# Editing a minibinder against a Parcubacteria response regulatory domain

The target was a response regulatory domain-containing protein from the Parcubacteria group.

Target sequence: MAYQILLCEDEEFVARSYKRKLELEGFIVHHAHNGQEAIDMIFGSEKFDLVLMDLMMPLKTGFEVLTEVVDSDNESVKKVPIIVASNLGQIADIEEAKKLGAVDFVVKSNISLKELVLKIRQYLPQ

Starting minibinder: RLLIEIKFEELDDLKFINANIIEVTYEYDGEEYTVEYDVDEGIQYTEENDAKLVLDDNKDLVIKIYEN

Predicted complex (target, then binder):
């Protein structure tokens, strides 16, 4: 069975490129175009093996999404690893994301798509 | 005349410098090349390989290399 990835990214060129690359690597990729879609999908009926979350999104930020997950009573949702991928690499953003439950934080300009795939696999079963 | 088309899935790697600019790694004729592509430029030409960088109809980056 292929792993299910939720990609939360509002920039269409970035989202398309990530989605295409991840699909070439054998993942099934679902795309949330903004923070509200991310919340709806995370708490929806589809189960994900990992969430790749941008911080700067319309409607709700990635911080607001992380907050809703950590404040939730839904333990199965809270167990899904969330990697934050952001254009911003300030220590305060990294610390806040991790405080809110993100398992990892990557700066998009510091990580290639090949490197990102390797990092994603670190957080997946087996 | 177009000699070869390197499609998005054939690129060795890419990295987003920002939302508009990607650093692309590709292989041609046994050599590896790294170039930046700016989406706002549309079509870019490089002196290396006489290559043209452009988005296809699906908005995927394609590298086209021409013979003289």
């Amino acid at each position: 069975m292929a792993y299910q990835i939720l990609l939360c990214e509002d920039e269409e060129f970035v989202a398309r490129s990530y989605k295409r690359k991840l699909e070439l690597e054998g993942f099934i990729v679902h795309h949330a175009h903004n923070g509200q879609e991310a919340i709806d999908m995370i708490f929806g009926s589809e189960k994900f093996d990992l969430v790749l979350m941008d911080l700067m999104m319309p409607l709700k930020t990635g911080f607001e999404v992380l907050t809703e997950v950590v404040d939730s009573d839904n333990e199965s949702v809270k167990k899904v690893p969330i990697i934050v991928a952001s254009n911003l690499g300030q220590i305060a953003d990294i610390e806040e994301a991790k405080k809110l439950g993100a398992v990892d934080f990557v700066v998009k300009s510091n990580i290639s798509l090949k490197e990102l795939v390797l990092k994603i696999r670190q957080y997946l079963p087996q | 005349r177009l000699l070869i088309e390197i499609k998005f899935e054939e690129l060795d790697d890419l990295k987003f410098i920002n939302a508009n600019i990607i650093e692309v790694t590709y292989e041609y004729d046994g050599e590896e090349y790294t170039v930046e592509y700016d989406v706002d430029e549309g079509i870019q030409y490089t002196e290396e390989n006489d290559a043209k960088l452009v988005l296809d109809d699906n908005k995927d980056l394609v590298i086209k290399i021409y013979e003289n």

All structures and binding outcomes here were predicted by computer, and none was measured.

## Mutant 1: E9M, D13E, K59R

The calculation strongly disfavored E9M, D13E and K59R, returning no reliable complex. In the starting design, binder Glu9 formed a salt bridge with target Arg20, while binder Asp13 hydrogen-bonded to target Ser112 and the backbone of Leu113 and Lys114. Methionine cannot form that bridge, and the longer glutamate may have overshot those bonds. The start remained the working design.

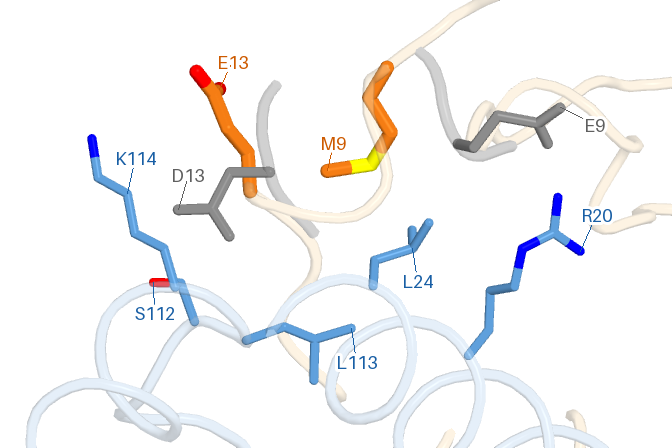
D13E and E9M near target Arg20, Leu24 and Ser112 to Lys114, with old side chains gray, new ones orange and target residues blue. The close-ups each come from a single predicted structure, whose polar contacts are dashed; the discussion ignores those that don't recur across predictions.

## Mutant 2: L14Y, I22L, V39K

L14Y, I22L and V39K brought a large predicted loss, with no dependable placement of the binder. Binder Leu14 had rested against target Leu113 and shared a backbone hydrogen bond with it, while binder Ile22 and Val39 touched target Phe13. A bulky tyrosine may have crowded the backbone pairing, though the edits could not be judged separately.

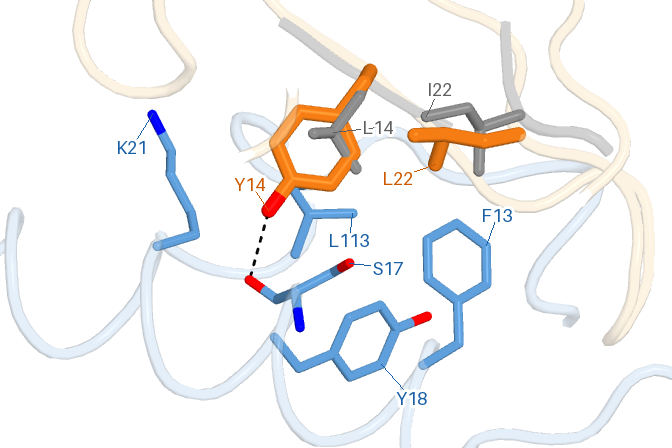
L14Y and I22L with target Phe13, Ser17, Tyr18, Lys21 and Leu113.

## Mutant 3: A19P, V39K, L61I

With A19P, V39K and L61I, the binder outperformed the start in silico. Its Pro19 kept the loop's contact with target Glu11 and also reached Asn87. Binder Lys39 still lay against target Phe13, probably through its hydrocarbon stem, so this edit alone seemed unlikely to explain mutant 2.

Binder Ile61 and Tyr37 gained contact with the same target ring, and binder Asp60 settled against target Arg20. Fuller burial of Phe13 or a stiffer loop could have helped. All three edits entered the working design.

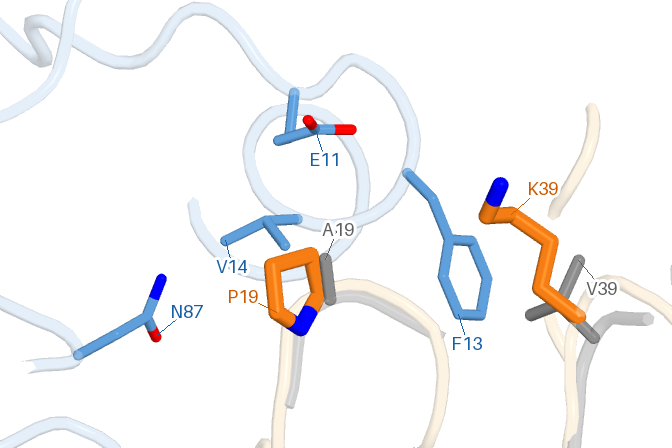
A19P and V39K with target Glu11, Phe13, Val14 and Asn87.

## Mutant 4: E9Q, I17M, Y37N

E9Q, I17M and Y37N were predicted to diminish binding sharply, and no trustworthy complex emerged. Glutamine removed the charge that binder Glu9 offered target Arg20, and asparagine replaced the Tyr37 ring that had touched target Phe13. Binder Ile17 had only grazed target Ser109, making the other two edits easier to suspect.

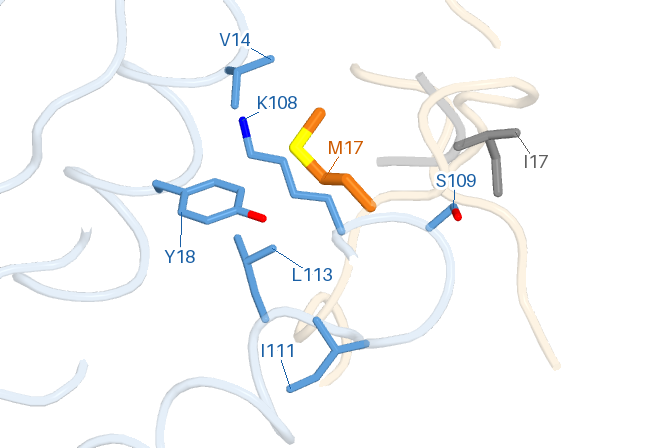
I17M laid onto the earlier design's pose, near target Val14, Tyr18, Lys108, Ser109, Ile111 and Leu113.

## Mutant 5: L14V, I22V, Y26F

The calculation favored L14V, I22V and Y26F. Binder Val14 preserved both the backbone bond and the packing with target Leu113, and binder Val22 still met target Phe13. Position 26 had no lasting target contact with either ring. Elsewhere, binder Phe8 gained contact with target Lys21, while binder Phe16 lost a backbone bond to target Ser109.

Valine suits β-strands, and these smaller side chains may have let the binder sit more comfortably. This mutant became the working design.

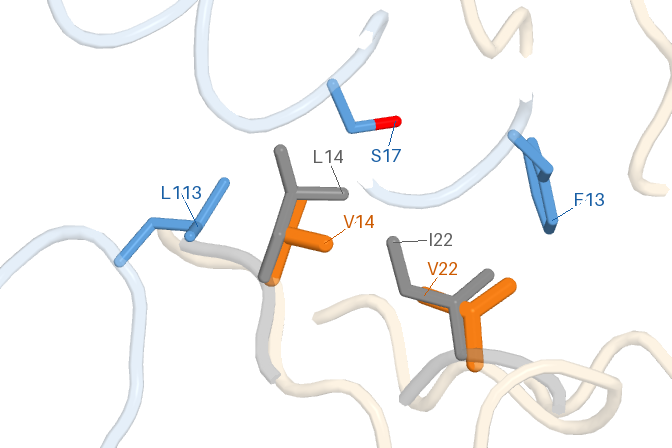
L14V and I22V with target Phe13, Ser17 and Leu113.

## Mutant 6: K15M, P19G, V22I

The combination K15M, P19G and V22I ranked far lower. Binder Met15 covered target Ser109, Ile111 and Ser112 as lysine had, and added Asn110. The restored Ile22 still touched target Phe13, but binder Gly19 nearly lost target Glu11. A more flexible loop may have contributed, although such modest contact changes did not explain the size of the drop.

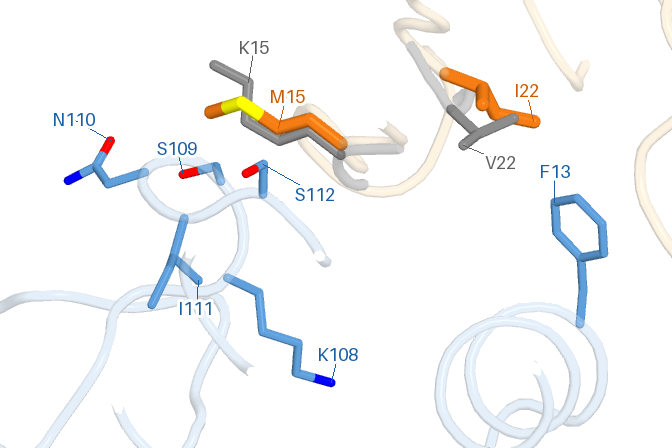
K15M and V22I with target Phe13 and Lys108 to Ser112.

## Mutant 7: D12L, F16Y, Y37V

D12L, F16Y and Y37V underperformed by a wide margin in silico. Binder Tyr16 kept the ring's contacts with target Phe13, Val14, Ser17 and Tyr18, adding hydrogen bonds to Ser17 and the Phe13 backbone. However, binder position 12 lost its backbone bond to target Lys114, and binder Val22 left Phe13. Position 37 made no stable contact before or after.

Binder Leu53 and Lys59 also gained contacts, with target Phe13 and Arg16 respectively. The extra interactions did not rescue the design, perhaps because burying a hydroxyl costs it its bonds to water.

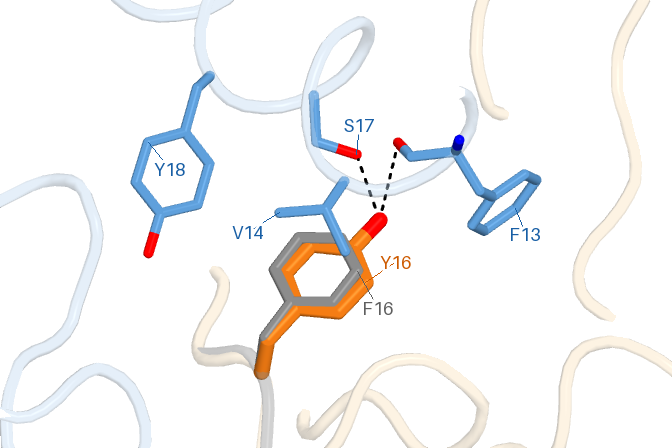
F16Y among target Phe13, Val14, Ser17 and Tyr18.

## Mutant 8: F8N, E9L, D12Y

For F8N, E9L and D12Y, the predicted loss was large. Binder Phe8 had spread across target Ser17, Arg20, Lys21 and Leu24, beside Glu9's salt bridge. Their replacements made only backbone hydrogen bonds with Arg20, and binder position 12 switched its bond from target Lys114 to Lys21.

The binder moved, separating its Phe16 from target Phe13 and its Lys15 from target Ser109 and Ile111. This suggested that the edited stretch had helped hold the original orientation.

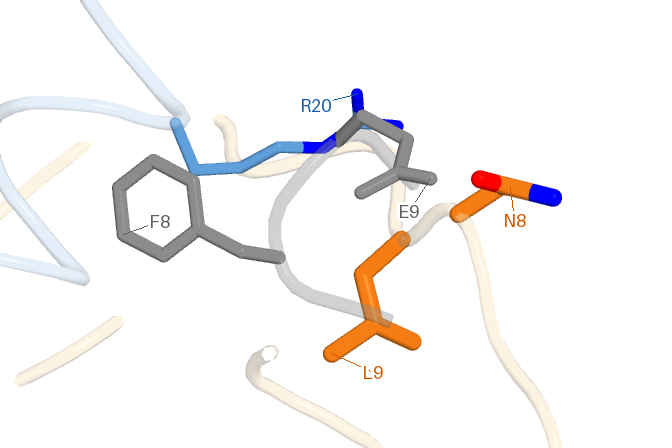
F8N and E9L near target Arg20, with the old binder laid onto the new pose.

## Mutant 9: V14I, F16A, K59A

V14I, F16A and K59A were heavily disfavored by the calculation, which found no convincing binding mode. Alanine could hardly fill the space that binder Phe16 had occupied among target Phe13, Val14, Ser17 and Tyr18. That seemed the likeliest cause, since binder position 14 grew only a little and Lys59 had merely brushed target Arg16.

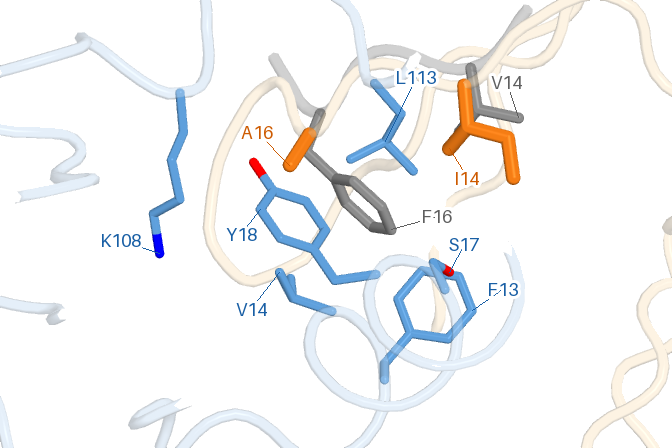
F16A and V14I with target Phe13, Val14, Ser17, Tyr18, Lys108 and Leu113.

## Mutant 10: L2V, Y37F, D57E

L2V, Y37F and D57E were predicted to boost binding. None of these binder positions held a persistent contact with the target before or after, so the contacts did not explain the gain. An effect on the binder's own fold was possible. All three edits were carried into the working design.

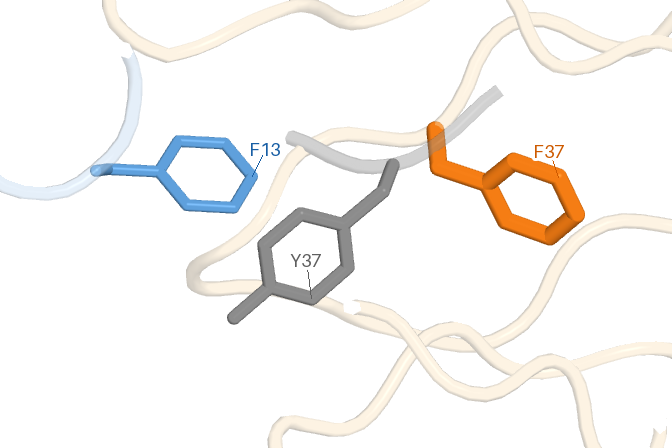
Y37F with target Phe13.

## Mutant 11: N18S, N49D, K59G

N18S, N49D and K59G left the predicted binding essentially unchanged. Binder positions 18 and 49 stayed without regular target contact, and position 59 only skimmed target Arg16 as either lysine or glycine. These side chains appeared to matter little, and the edits were not kept.

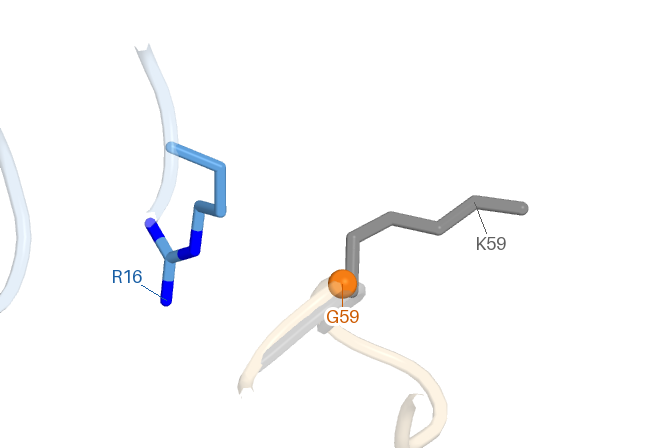
K59G beside target Arg16.

## Mutant 12: E9R, P19Q, D60E

The mutant carrying E9R, P19Q and D60E ranked lower. Binder Arg9 still touched target Leu24 but put a positive charge beside target Arg20, replacing attraction with likely repulsion. Binder Gln19 scarcely reached target Glu11. Binder Glu60 kept both salt bridges, to target Arg16 and Arg20, so the other two edits were the more plausible causes.

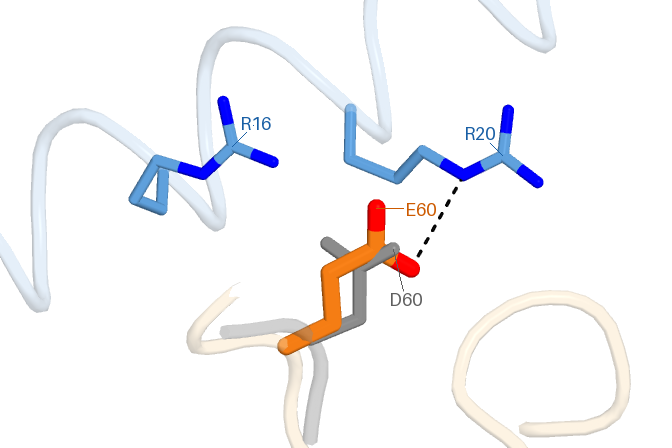
D60E with target Arg16 and Arg20.

## Mutant 13: F8Y, E9K, F16Y

A steep predicted loss followed F8Y, E9K and F16Y, with no credible complex. Both binder rings had lain against the target helix that carries Ser17, and each now bore a hydroxyl. Lysine also reversed the charge that had paired with target Arg20. Added polarity and repulsion may have acted together.

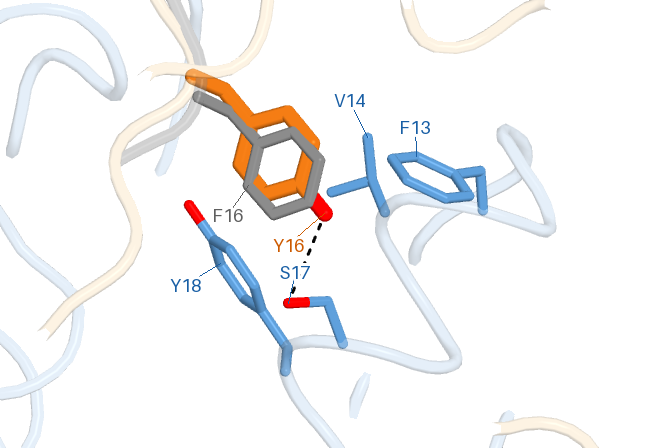
F16Y with target Phe13, Val14, Ser17 and Tyr18.

## Mutant 14: E9Q, V14T, F16D

In silico, E9Q, V14T and F16D underperformed severely, leaving the binder's position uncertain. The edits removed the charge facing target Arg20, made the side chain on target Leu113 more polar, and swapped binder Phe16's ring for a carboxylate. Burying that charge among target Phe13, Val14 and Tyr18 would probably be costly.

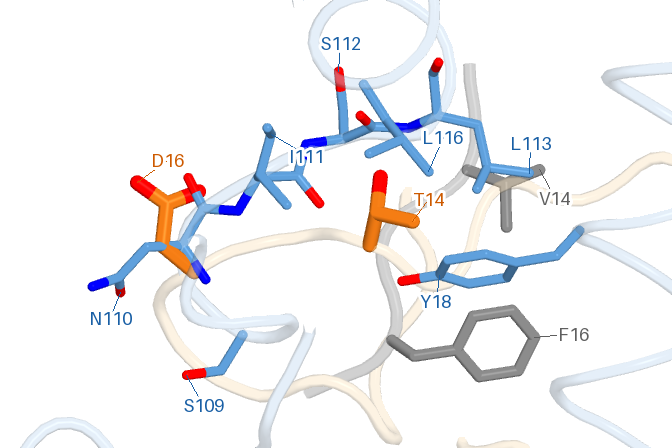
F16D and V14T laid onto the earlier design's pose, near target Tyr18, Ser109 to Leu113, and Leu116.

## Mutant 15: F16L, N58Q, D60Q

F16L, N58Q and D60Q were disfavored by the calculation. Binder Leu16 retained target Phe13, Val14 and Tyr18 but lost Ser17. Binder position 58 lost its backbone bond to target Arg16, and binder Gln60 traded both salt bridges for a hydrogen bond to the Arg16 backbone. New contacts from binder Phe8 to target Leu113 and binder Lys59 to Arg16 apparently did not compensate.

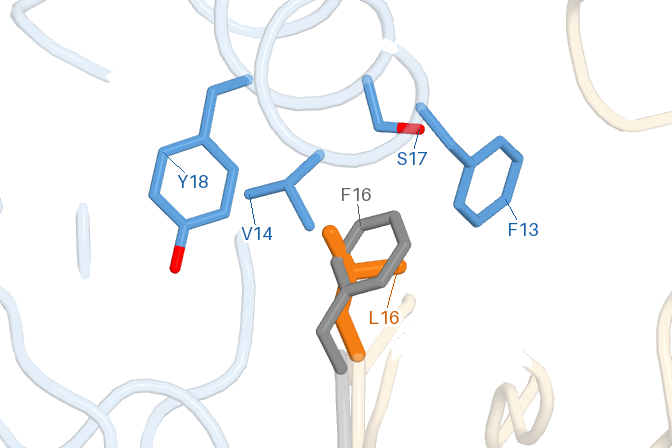
F16L among target Phe13, Val14, Ser17 and Tyr18.

## Mutant 16: F8M, F16M, L53I

Together, F8M, F16M and L53I were predicted to diminish binding. Binder Met16 preserved the ring's partners, but binder Met8 lost target Lys21 and Leu24, and binder Ile53 hardly met target Phe13. Thinner packing was a plausible cause. As with leucine, a nonpolar replacement at position 16 accompanied a milder loss than alanine, aspartate or tyrosine had.

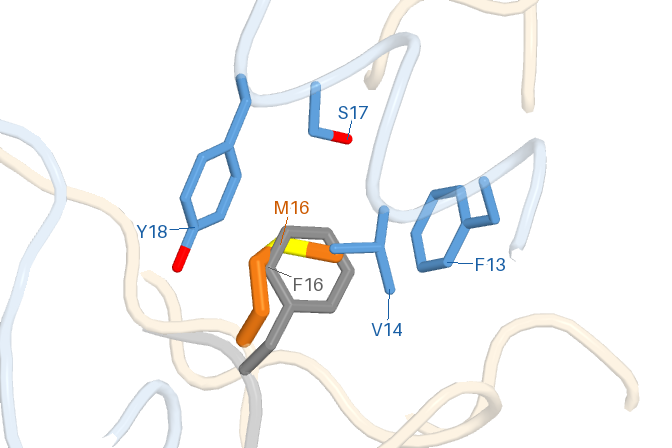
F16M with target Phe13, Val14, Ser17 and Tyr18.

## Mutant 17: K15E, I17V, L53R

K15E, I17V and L53R ranked much lower and gave no reliable complex. Binder Lys15 had lain along target Ser109 to Ser112, Ile17 had lightly touched Ser109, and Leu53 had rested on target Phe13. Reversing the charge at 15 or introducing one at 53 could have disturbed those surfaces.

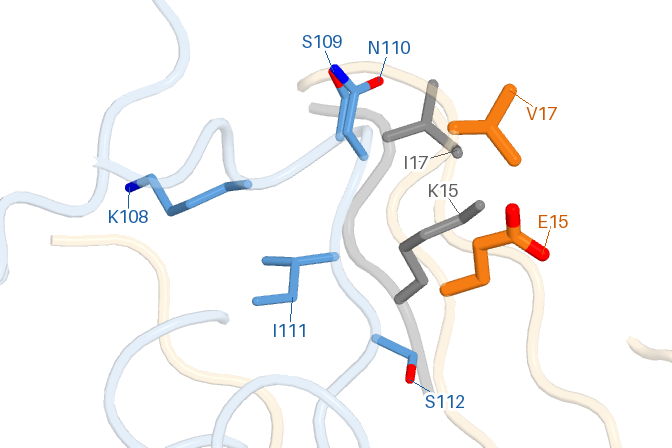
K15E and I17V laid onto the earlier design's pose, near target Lys108 to Ser112.

## What the target wants from a binder

The best design was mutant 10, which combined L2V, L14V, A19P, I22V, Y26F, Y37F, V39K, D57E and L61I. It ranked far higher than the start, with a confidently predicted interface.

Final sequence: RVLIEIKFEELDDVKFINPNIVEVTFEYDGEEYTVEFDKDEGIQYTEENDAKLVLDENKDIVIKIYEN

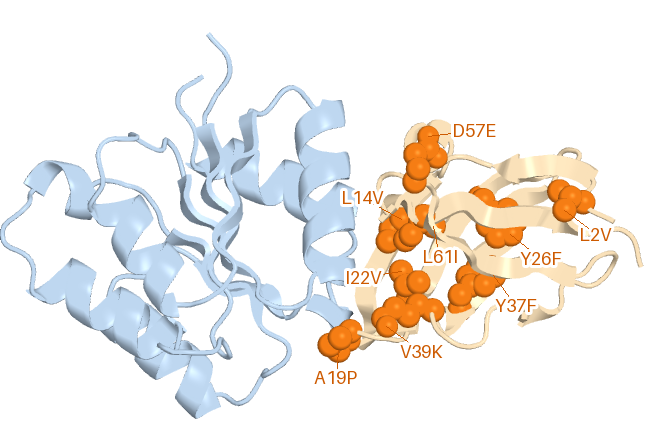
The whole final complex, with the target pale blue, the binder pale orange and side chains that differ from the start as orange spheres.

Because edits always came in groups, individual preferences remained inferences. The predictions favored phenylalanine at binder position 16, among target Phe13, Val14, Ser17 and Tyr18, and at position 8, across target Ser17, Arg20, Lys21 and Leu24. They also favored surrounding target Phe13 with hydrocarbon from binder Val22, Leu53, Leu55, Ile61 and the stem of Lys39.

Along target Ser109 to Lys114, the preferred binder strand offered Asp13 for hydrogen bonds, a compact Val14 for backbone pairing and a long Lys15 for packing. Binder Pro19 suited the loop by target Glu11. Target Arg16 and Arg20 called for acidic partners, supplied by binder Glu9 and Asp60, with a backbone bond from Asn58.

The predictions argued against removing those acids, placing positive charge beside target Arg20, or making either key phenylalanine smaller or more polar.